Substitutions in a nanobody designed against a penicillinase repressor

The target was a penicillinase repressor from Halobacteria, or possibly one domain of it.

Target sequence: MTMRDQIWNAALEQLVAKGKFKAAEVMDELDLSERQRQTVRRTLRQLEEQGWLSRESKQSGIWRLGKKGRMLLNVSEDTIDESRE

Starting nanobody, numbered sequentially along the chain: QVQLQESGGGLVQTGGSLRLSCKASGRTAGISRMAWSRQAPGKQREFVASIDGGGDSTYYSGSVKGRFTVSRDNAKETVYLQMNDLKPEDSAVYYCAAFKWEDDDDDIILFAYWGRGTQVTVSS

Computed backbone of the complex, before any changes:
């Protein structure tokens, strides 16, 4: 399993559970060092450019499911809250 | 490039069980996460379950948790959905999905592939 697979899996776990995540949460789950933070951020930005993830702005630290991801998984913050019960 | 074929759908009574299968073929190297979604007439497609490439990490929608189990046999390139205690509201076309990474120079690209679906009908 490549590092990008691990990053996507960790992000998806957070999105299904909480509807959002920060890069630090992905790094903590994967036990990654600060040295790897730029690699994590680059991967998240590439996923955003492809429509899998989204942010309110490029300066936001909060990542959410993008349009492409919603079309496939049909998940929203409201739906996620209902699913957590 | 990747083809997915669902099977195992059918007609079953309330409280019954079914097991769906989805076999991946074609250029399957690089498939990571696989998932199930469903769509009933007049409704939006909704997430049902997913499983990671290793088969260890699973997620379920709240409506199926405790009743459905997703599993994976990587040697057969097949994902399964065991559906127990079926209810009329589980009636839908069930779709399999596979996620695959491709490299393109310095970029990574995540693709999703969908199957044609298999009908599940739960009678009262």
């Amino acid at each position: 399993m490549t590092m990008r697979d691990q990053i996507w899996n960790a992000a998806l776990e957070q999105l299904v559970a909480k509807g959002k995540f920060k890069a630090a949460e992905v790094m903590d789950e994967l036990d990654l060092s600060e040295r790897q933070r730029q690699t994590v951020r680059r991967t998240l930005r590439q996923l955003e450019e492809q429509g899998w993830l989204s942010r309110e702005s490029k300066q936001s630290g909060i990542w959410r499911l993008g349009k492409k991801g919603r079309m496939l998984l049909n998940v929203s913050e409201d739906t996620i809250d209902e699913s957590r019960e | 490039q990747v083809q997915l074929q669902e099977s195992g759908g059918g007609l079953v009574q309330t409280g019954g069980s079914l097991r769906l299968s989805c076999k991946a073929s074609g250029r399957t190297a690089g498939i990571s996460r696989m998932a199930w979604s469903r769509q009933a007439p007049g409704k939006q497609r909704e997430f049902v379950a997913s499983i990671d490439g290793g088969g260890d990490s699973t997620y379920y929608s709240g409506s199926v948790k405790g009743r459905f189990t997703v599993s994976r046999d990587n040697a057969k390139e097949t994902v399964y959905l065991q559906m127990n205690d079926l209810k009329p509201e589980d009636s839908a076309v069930y779709y399999c999905a596979a996620f695959k990474w491709e490299d393109d120079d310095d970029d990574i690209i995540l693709f999703a592939y969908w199957g044609r679906g298999t009908q599940v009908t739960v009678s009262s």

All structures and binding effects described here were computed, and none was measured.

The first step combined R33S in CDR1 with L110S in CDR3, and computed binding went down. The binder's Arg33 had rested against target Leu12. Its Leu110 had sat among target Trp8, Leu47 and Trp52, with backbone hydrogen bonds to Gln50 and Trp52. The variant could not be placed reliably on the target. Serine was probably too small and polar for that hydrophobic cluster, although either substitution could have caused the loss. The starting design remained the template.

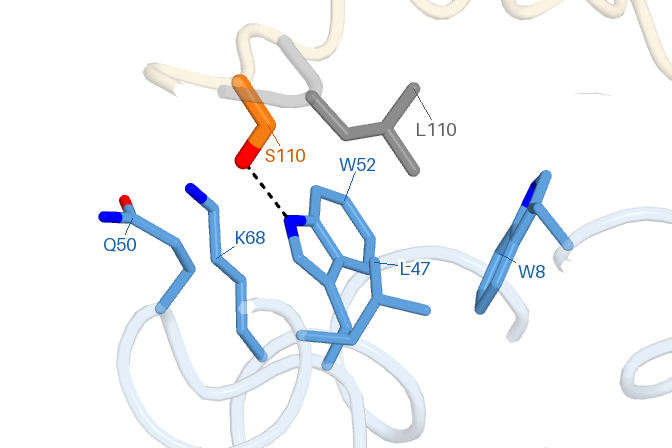
L110S beside target Trp8, Leu47, Gln50 and Trp52, with the old side chain in gray, the new one in orange and target residues in blue. In every panel, a dashed line is a polar contact in that particular model; the text goes by what most predictions agree on, which may be fewer bonds.

Next came G54Y in CDR2, which was predicted to be neutral. The binder's Gly54 had made no lasting contact, whereas the tyrosine lay against target Met1 and hydrogen-bonded to its backbone. Chain ends are often mobile, which may be why the added contact counted for so little. The substitution was not kept.

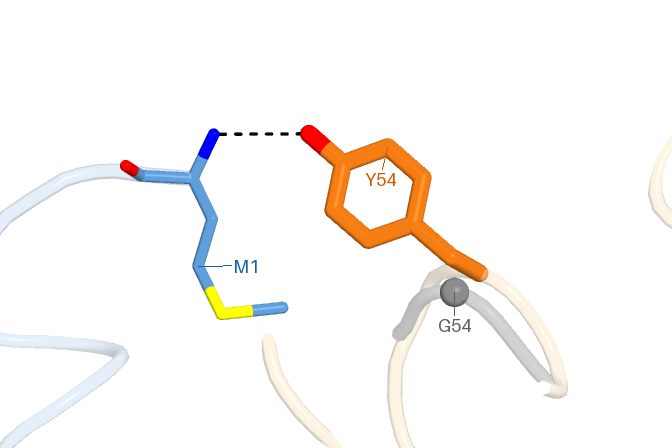
G54Y beside target Met1.

With I109V and L110K, both in CDR3, the design came out behind in the prediction. In the template, Ile109 had leaned on target Gln50 and Leu110 had occupied the cluster of target Trp8, Leu47 and Trp52. No dependable model of the new complex emerged. Burying a charged lysine among those side chains would be costly, making it the likelier culprit, but the valine was not tested separately. Both were dropped.

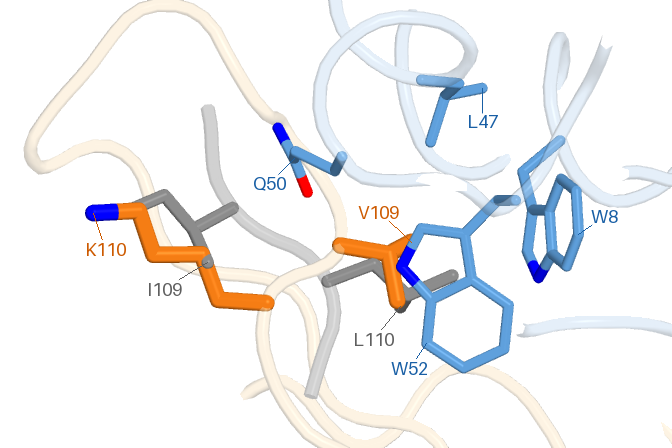
L110K and I109V laid onto the template's pose, with target Trp8, Leu47, Gln50 and Trp52.

The fourth step was A112D in CDR3, and computed binding went up. The binder's Ala112 had touched only target Trp52. Aspartate preserved that contact, reached target Met71 and formed a salt bridge with target Lys68. The binder also shifted, and its Tyr59 gained a hydrogen bond to the backbone of target Glu13. A short acidic side chain seemed well suited to a spot where a lysine bordered the hydrophobic surface, though the shift may have contributed. This variant became the template.

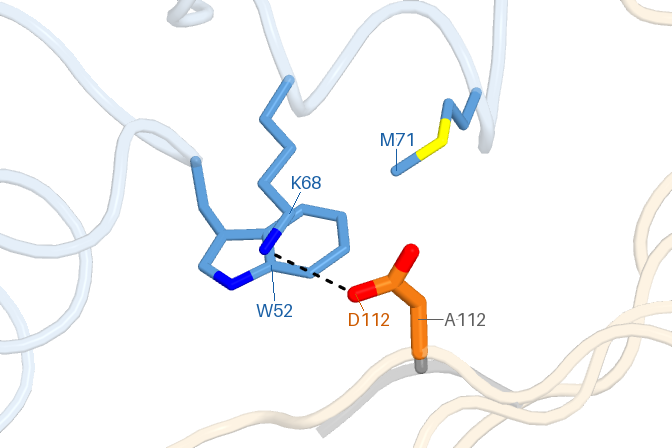
A112D with target Trp52, Lys68 and Met71, the previous binder laid onto the new pose.

Pairing S32T in CDR1 with F99Y in CDR3 was expected to hurt. The binder's Ser32 had hydrogen-bonded to target Asp5, while threonine only grazed Asp5 and Trp8. Its Phe99 had lain against target Trp52, Met71 and Leu72, and tyrosine no longer reached Met71. The lost hydrogen bond, a hydroxyl brought into nonpolar surroundings, or both could have been responsible. The template was unchanged.

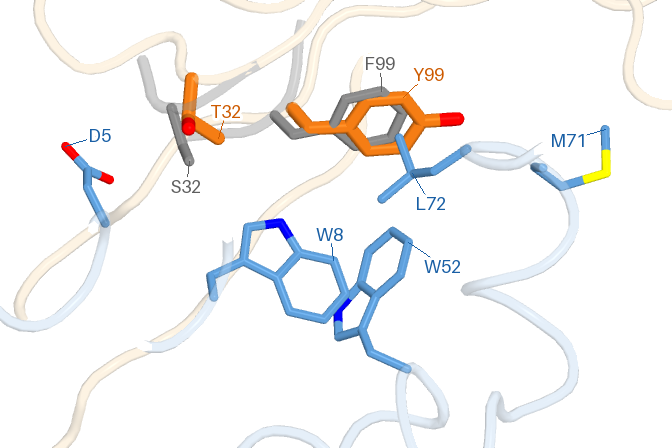
F99Y and S32T with target Asp5, Trp8, Trp52, Met71 and Leu72.

D106G, in CDR3, came out ahead in the prediction. The binder's Asp106 had made backbone hydrogen bonds to target Arg42 and Gln46 in the starting design, but in the current template it hardly reached them. Glycine made no consistent contact, so the contacts did not explain the gain. It may have eased a turn in the loop or reduced repulsion within a run of acidic residues. Gly106 was carried forward.

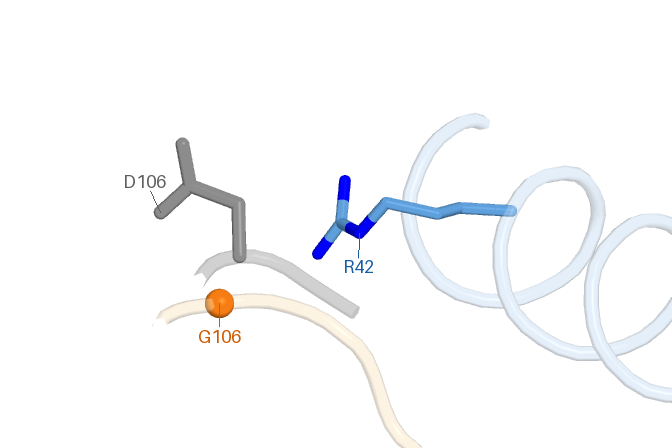
D106G near target Arg42.

The seventh step, I109L with D112Y in CDR3, gave what was expected to be a much weaker binder. The template's Ile109 had touched target Gln50, and its Asp112 had touched target Trp52 while pairing with Lys68. The variant's position on the target was uncertain. Replacing the acid with a bulky, uncharged ring necessarily removed the salt bridge, a plausible cause that this pair alone could not establish. The variant was set aside.

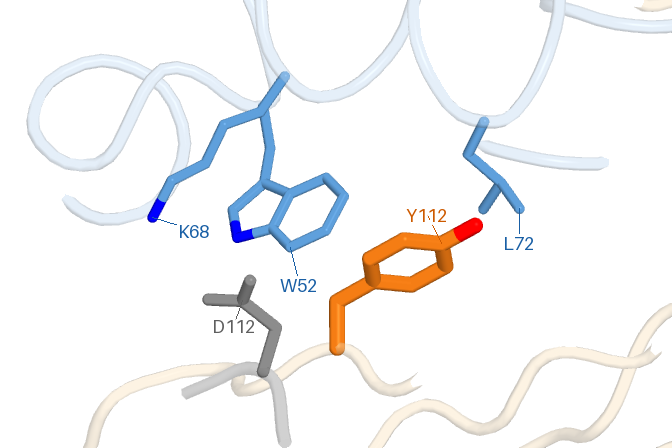
D112Y with target Trp52, Lys68 and Leu72.

I109L was then combined with A29S in CDR1, and computed binding stayed about level. Binder position 29 did not engage the target with either side chain. Leu109 touched target Gln46 as well as Gln50, while the binder's Ile108 lost its backbone hydrogen bond to Gln50, so gain and loss may have cancelled. The pair was not adopted, but the tolerance of leucine pointed to D112Y as the trouble in the previous step.

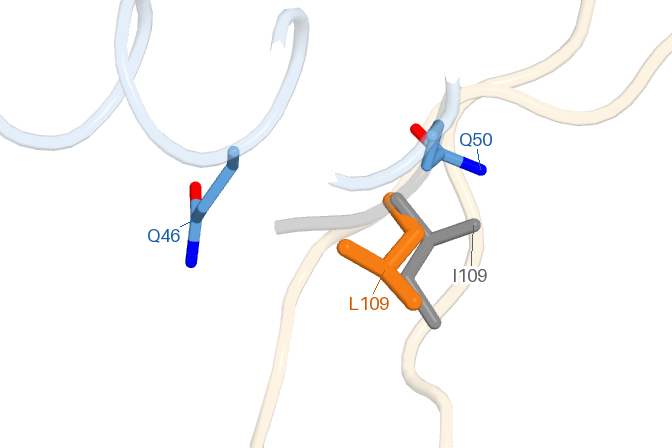
I109L with target Gln46 and Gln50.

On its own, A29S was predicted to be neutral. Neither alanine nor serine at this CDR1 position held any contact with the target, so the added hydroxyl apparently had no partner there. The template kept Ala29.

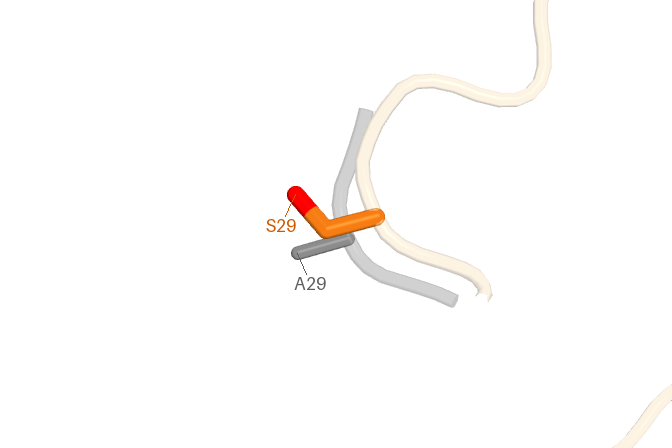
A29S, with no target residue near enough to be drawn.

In the tenth step, G53S in CDR2 accompanied I109L, and the pair was predicted to be beneficial. The binder's Leu109 again spanned target Gln46 and Gln50, and its Ile108 again lost the backbone hydrogen bond to Gln50. Neither Gly53 nor Ser53 engaged the target, so the contacts did not show why this pair differed from A29S with I109L. Serine might have steadied CDR2, but it was never tried alone. Both substitutions entered the template.

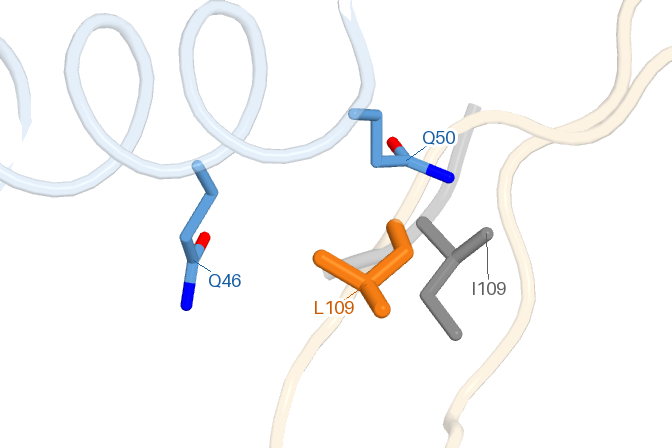
I109L beside target Gln46 and Gln50.

W101Y and L109A, both in CDR3, sent computed binding sharply down. The binder's Trp101 had nestled against target Arg4, Trp8 and Leu47 and hydrogen-bonded to Asp5, while its Leu109 had covered target Gln46 and Gln50. The variant yielded no trustworthy arrangement. Tyrosine has a smaller ring system and a differently placed donor, and alanine has little of leucine's reach, so both may have given up useful surface. Neither was retained.

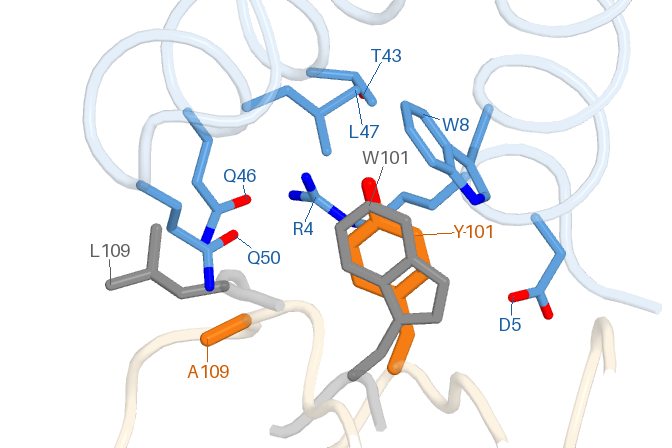
W101Y and L109A with target Arg4, Asp5, Trp8, Gln46, Leu47 and Gln50.

The single CDR3 substitution F99N was predicted to be strongly deleterious. The binder's Phe99 had covered target Trp52, Met71 and Leu72, and with asparagine the complex could not be modelled with any certainty. A small polar amide was presumably a poor partner for these greasy side chains, which suggested that the position needed hydrophobic character. The template stayed as it was.

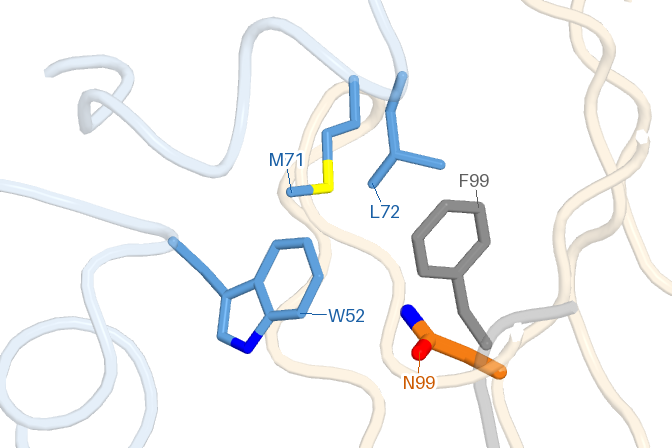
F99N laid onto the template's pose, with target Trp52, Met71 and Leu72.

The thirteenth step put R33L and A35Q into CDR1 and came out far behind in the prediction. The binder's Arg33 had hydrogen-bonded to target Asn9 and lain along Leu12 and Leu72, whereas leucine merely touched Asn9. Its Ala35 had brushed target Met71, and glutamine brushed Leu12 and Leu73 instead. The binder moved, and its framework Phe47 left target Leu72 and Leu73 for Val16 and a backbone hydrogen bond with Asn74. The new contacts apparently did not repay the lost packing on the leucines, though the blame could not be divided. Both substitutions were discarded.

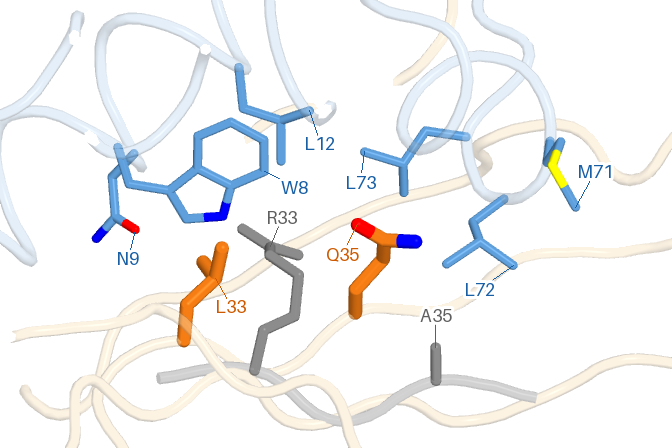
R33L and A35Q with target Asn9, Leu12, Met71, Leu72 and Leu73.

With Y59L in CDR2, the design was expected to be a weaker binder. Its Tyr59 had contacted target Leu12, Val16 and Leu73 and hydrogen-bonded to the backbone of Glu13. Leucine touched only Leu12 and Glu13 and had no hydroxyl to offer. As the binder resettled, its Ser57 gained a hydrogen bond to target Glu13, but its Phe47 lost target Leu72 and its Phe99 lost target Met71. The tyrosine's reach probably helped to seat this side of the binder, and it stayed in the template.

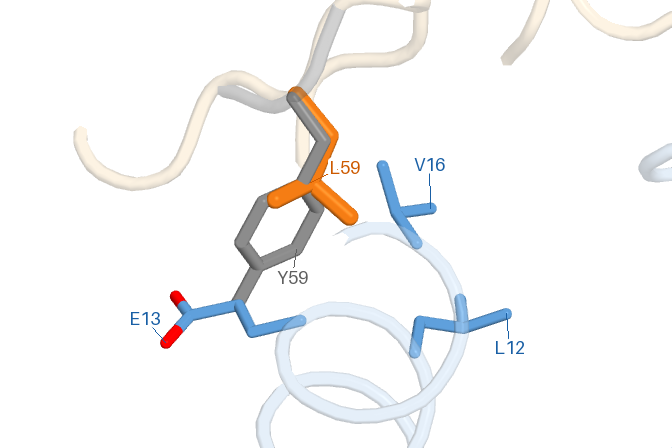
Y59L with target Leu12, Glu13 and Val16, the previous binder laid onto the new pose.

When Y59L was joined by L110E in CDR3, computed binding fell steeply. This removed both the tyrosine facing target Leu12, Val16 and Leu73 and the leucine lodged among target Trp8, Leu47 and Trp52, and no convincing binding mode remained. Because Y59L alone had cost less, the glutamate appeared to add damage of its own, as would be expected of a charge in a hydrophobic cluster. The pair was rejected.

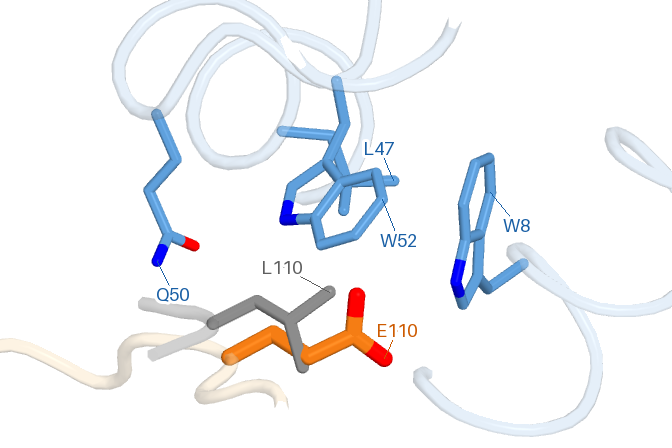
L110E with target Trp8, Leu47, Gln50 and Trp52.

The sixteenth step, R33F in CDR1 with F99W in CDR3, was expected to hurt badly. The template's Arg33 had bonded to target Asn9, and both it and Phe99 had touched target Leu72. The new contacts could not be resolved. Phenylalanine cannot supply arginine's hydrogen bond, and tryptophan may have been too large for the space beside target Trp52 and Met71, but neither effect was isolated. The template was left alone.

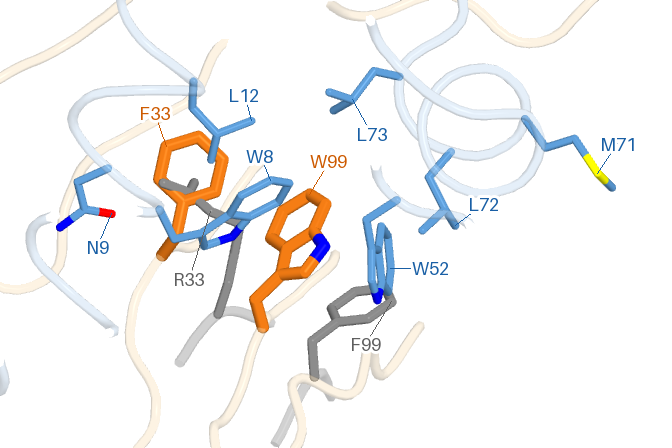
F99W and R33F with target Asn9, Leu12, Trp52, Met71 and Leu72.

D112Y by itself in CDR3 came out far behind in the prediction. The binder's Asp112 had rested on target Trp52 and Met71 and paired with Lys68, and the tyrosine variant had no well-defined placement. This substitution was therefore enough for a large predicted loss, probably through the missing charge, the added bulk or both. Asp112 was retained.

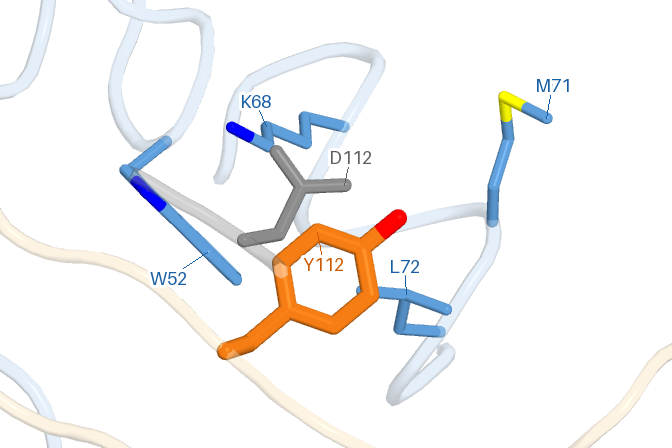
D112Y with target Trp52, Lys68, Met71 and Leu72.

F99L and F111V, made together in CDR3, were expected to help. The binder's Leu99 held on to target Trp52 and Leu72 but not Met71. Its Phe111 had only skimmed target Gln50, and valine made no regular contact. Elsewhere, binder Trp101, Ile108 and Trp114 gained packing against target Asp5, Gln46 and Leu72 respectively, while binder Tyr59 lost target Leu12, Leu73 and the hydrogen bond to Glu13. Smaller side chains that were still hydrophobic may have let CDR3 settle more closely, although neither could be credited alone. Both joined the template.

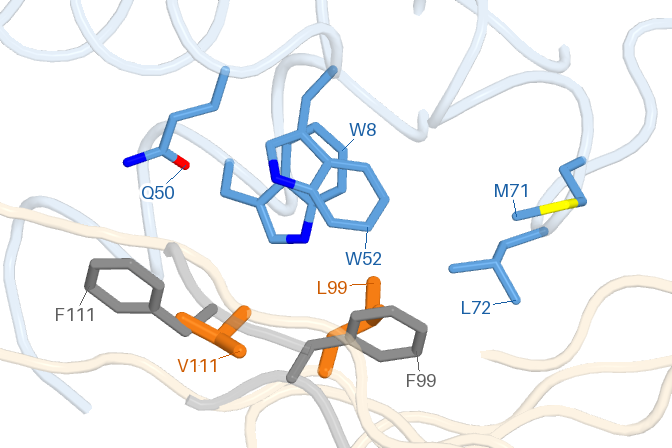
F99L and F111V with target Trp8, Gln50, Trp52, Met71 and Leu72.

W101F in CDR3 was predicted to be strongly deleterious. Phenylalanine still lay against target Arg4, Asp5 and Trp8, but it lost the tryptophan's contact with Leu47 and its hydrogen bond to Asp5. Gains elsewhere, including a hydrogen bond from binder Asp107 to target Gln46, did not compensate. The site seemed to depend on the breadth of the indole, its NH donor or both, and the template kept Trp101.

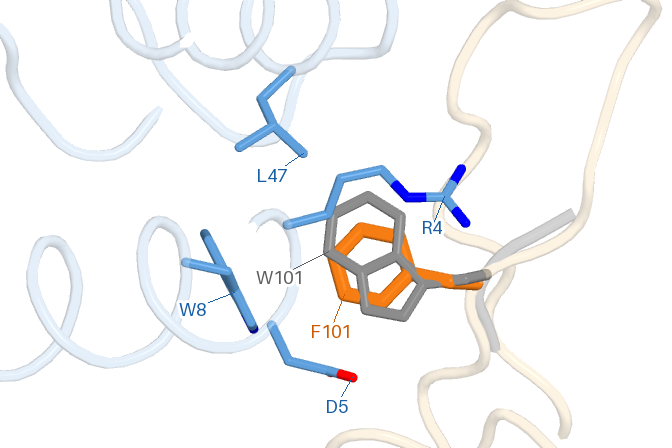
W101F with target Arg4, Asp5, Trp8 and Leu47.

The best design overall was that of the eighteenth step, carrying G53S, F99L, D106G, I109L, F111V and A112D. It was expected to be a much stronger binder than the starting nanobody, and its interface was predicted with moderate confidence.

Final sequence: QVQLQESGGGLVQTGGSLRLSCKASGRTAGISRMAWSRQAPGKQREFVASIDSGGDSTYYSGSVKGRFTVSRDNAKETVYLQMNDLKPEDSAVYYCAALKWEDDDGDILLVDYWGRGTQVTVSS

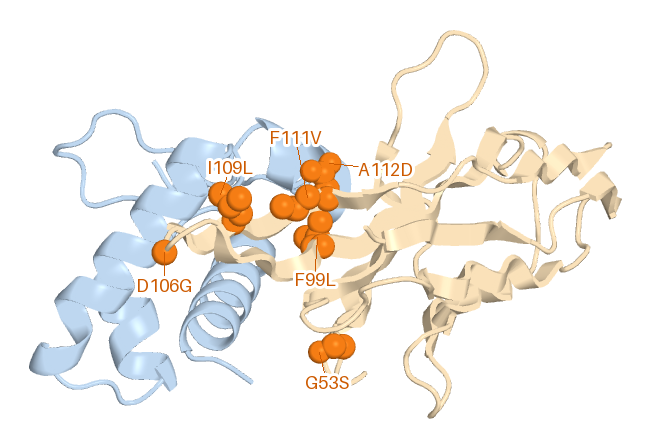
The whole final complex, with the target in pale blue, the binder in pale orange and the side chains that differ from the start as orange spheres.

The predictions favored a binder whose CDR3 covered the target's hydrophobic surface and met the charges at its edges. That meant tryptophan at binder position 101, reaching target Leu47 and bonding to Asp5, and leucine at 110, among target Trp8, Leu47 and Trp52. It also meant a moderately sized nonpolar residue, leucine or phenylalanine, at 99 against target Trp52 and Leu72, and aspartate at 112 opposite target Lys68. Around this core, binder Ser32 bonded to target Asp5, Arg33 and Tyr59 covered target Leu12 and Val16, Ile108 and Leu109 lay along target Gln46 and Gln50, and framework Phe47 and Trp114 met target Leu72. Glycine was favored at binder position 106 despite making no steady contact.

The predictions disfavored a smaller ring at binder position 101, a polar amide at 99, tyrosine at 112 and leucine at 59. Variants with a polar or charged residue at 110, a larger ring at 99 or a replacement for Arg33 also fell behind, although that evidence came only from paired substitutions. Serine at binder position 29 and a tyrosine at 54 reaching the target's N-terminus brought no predicted benefit.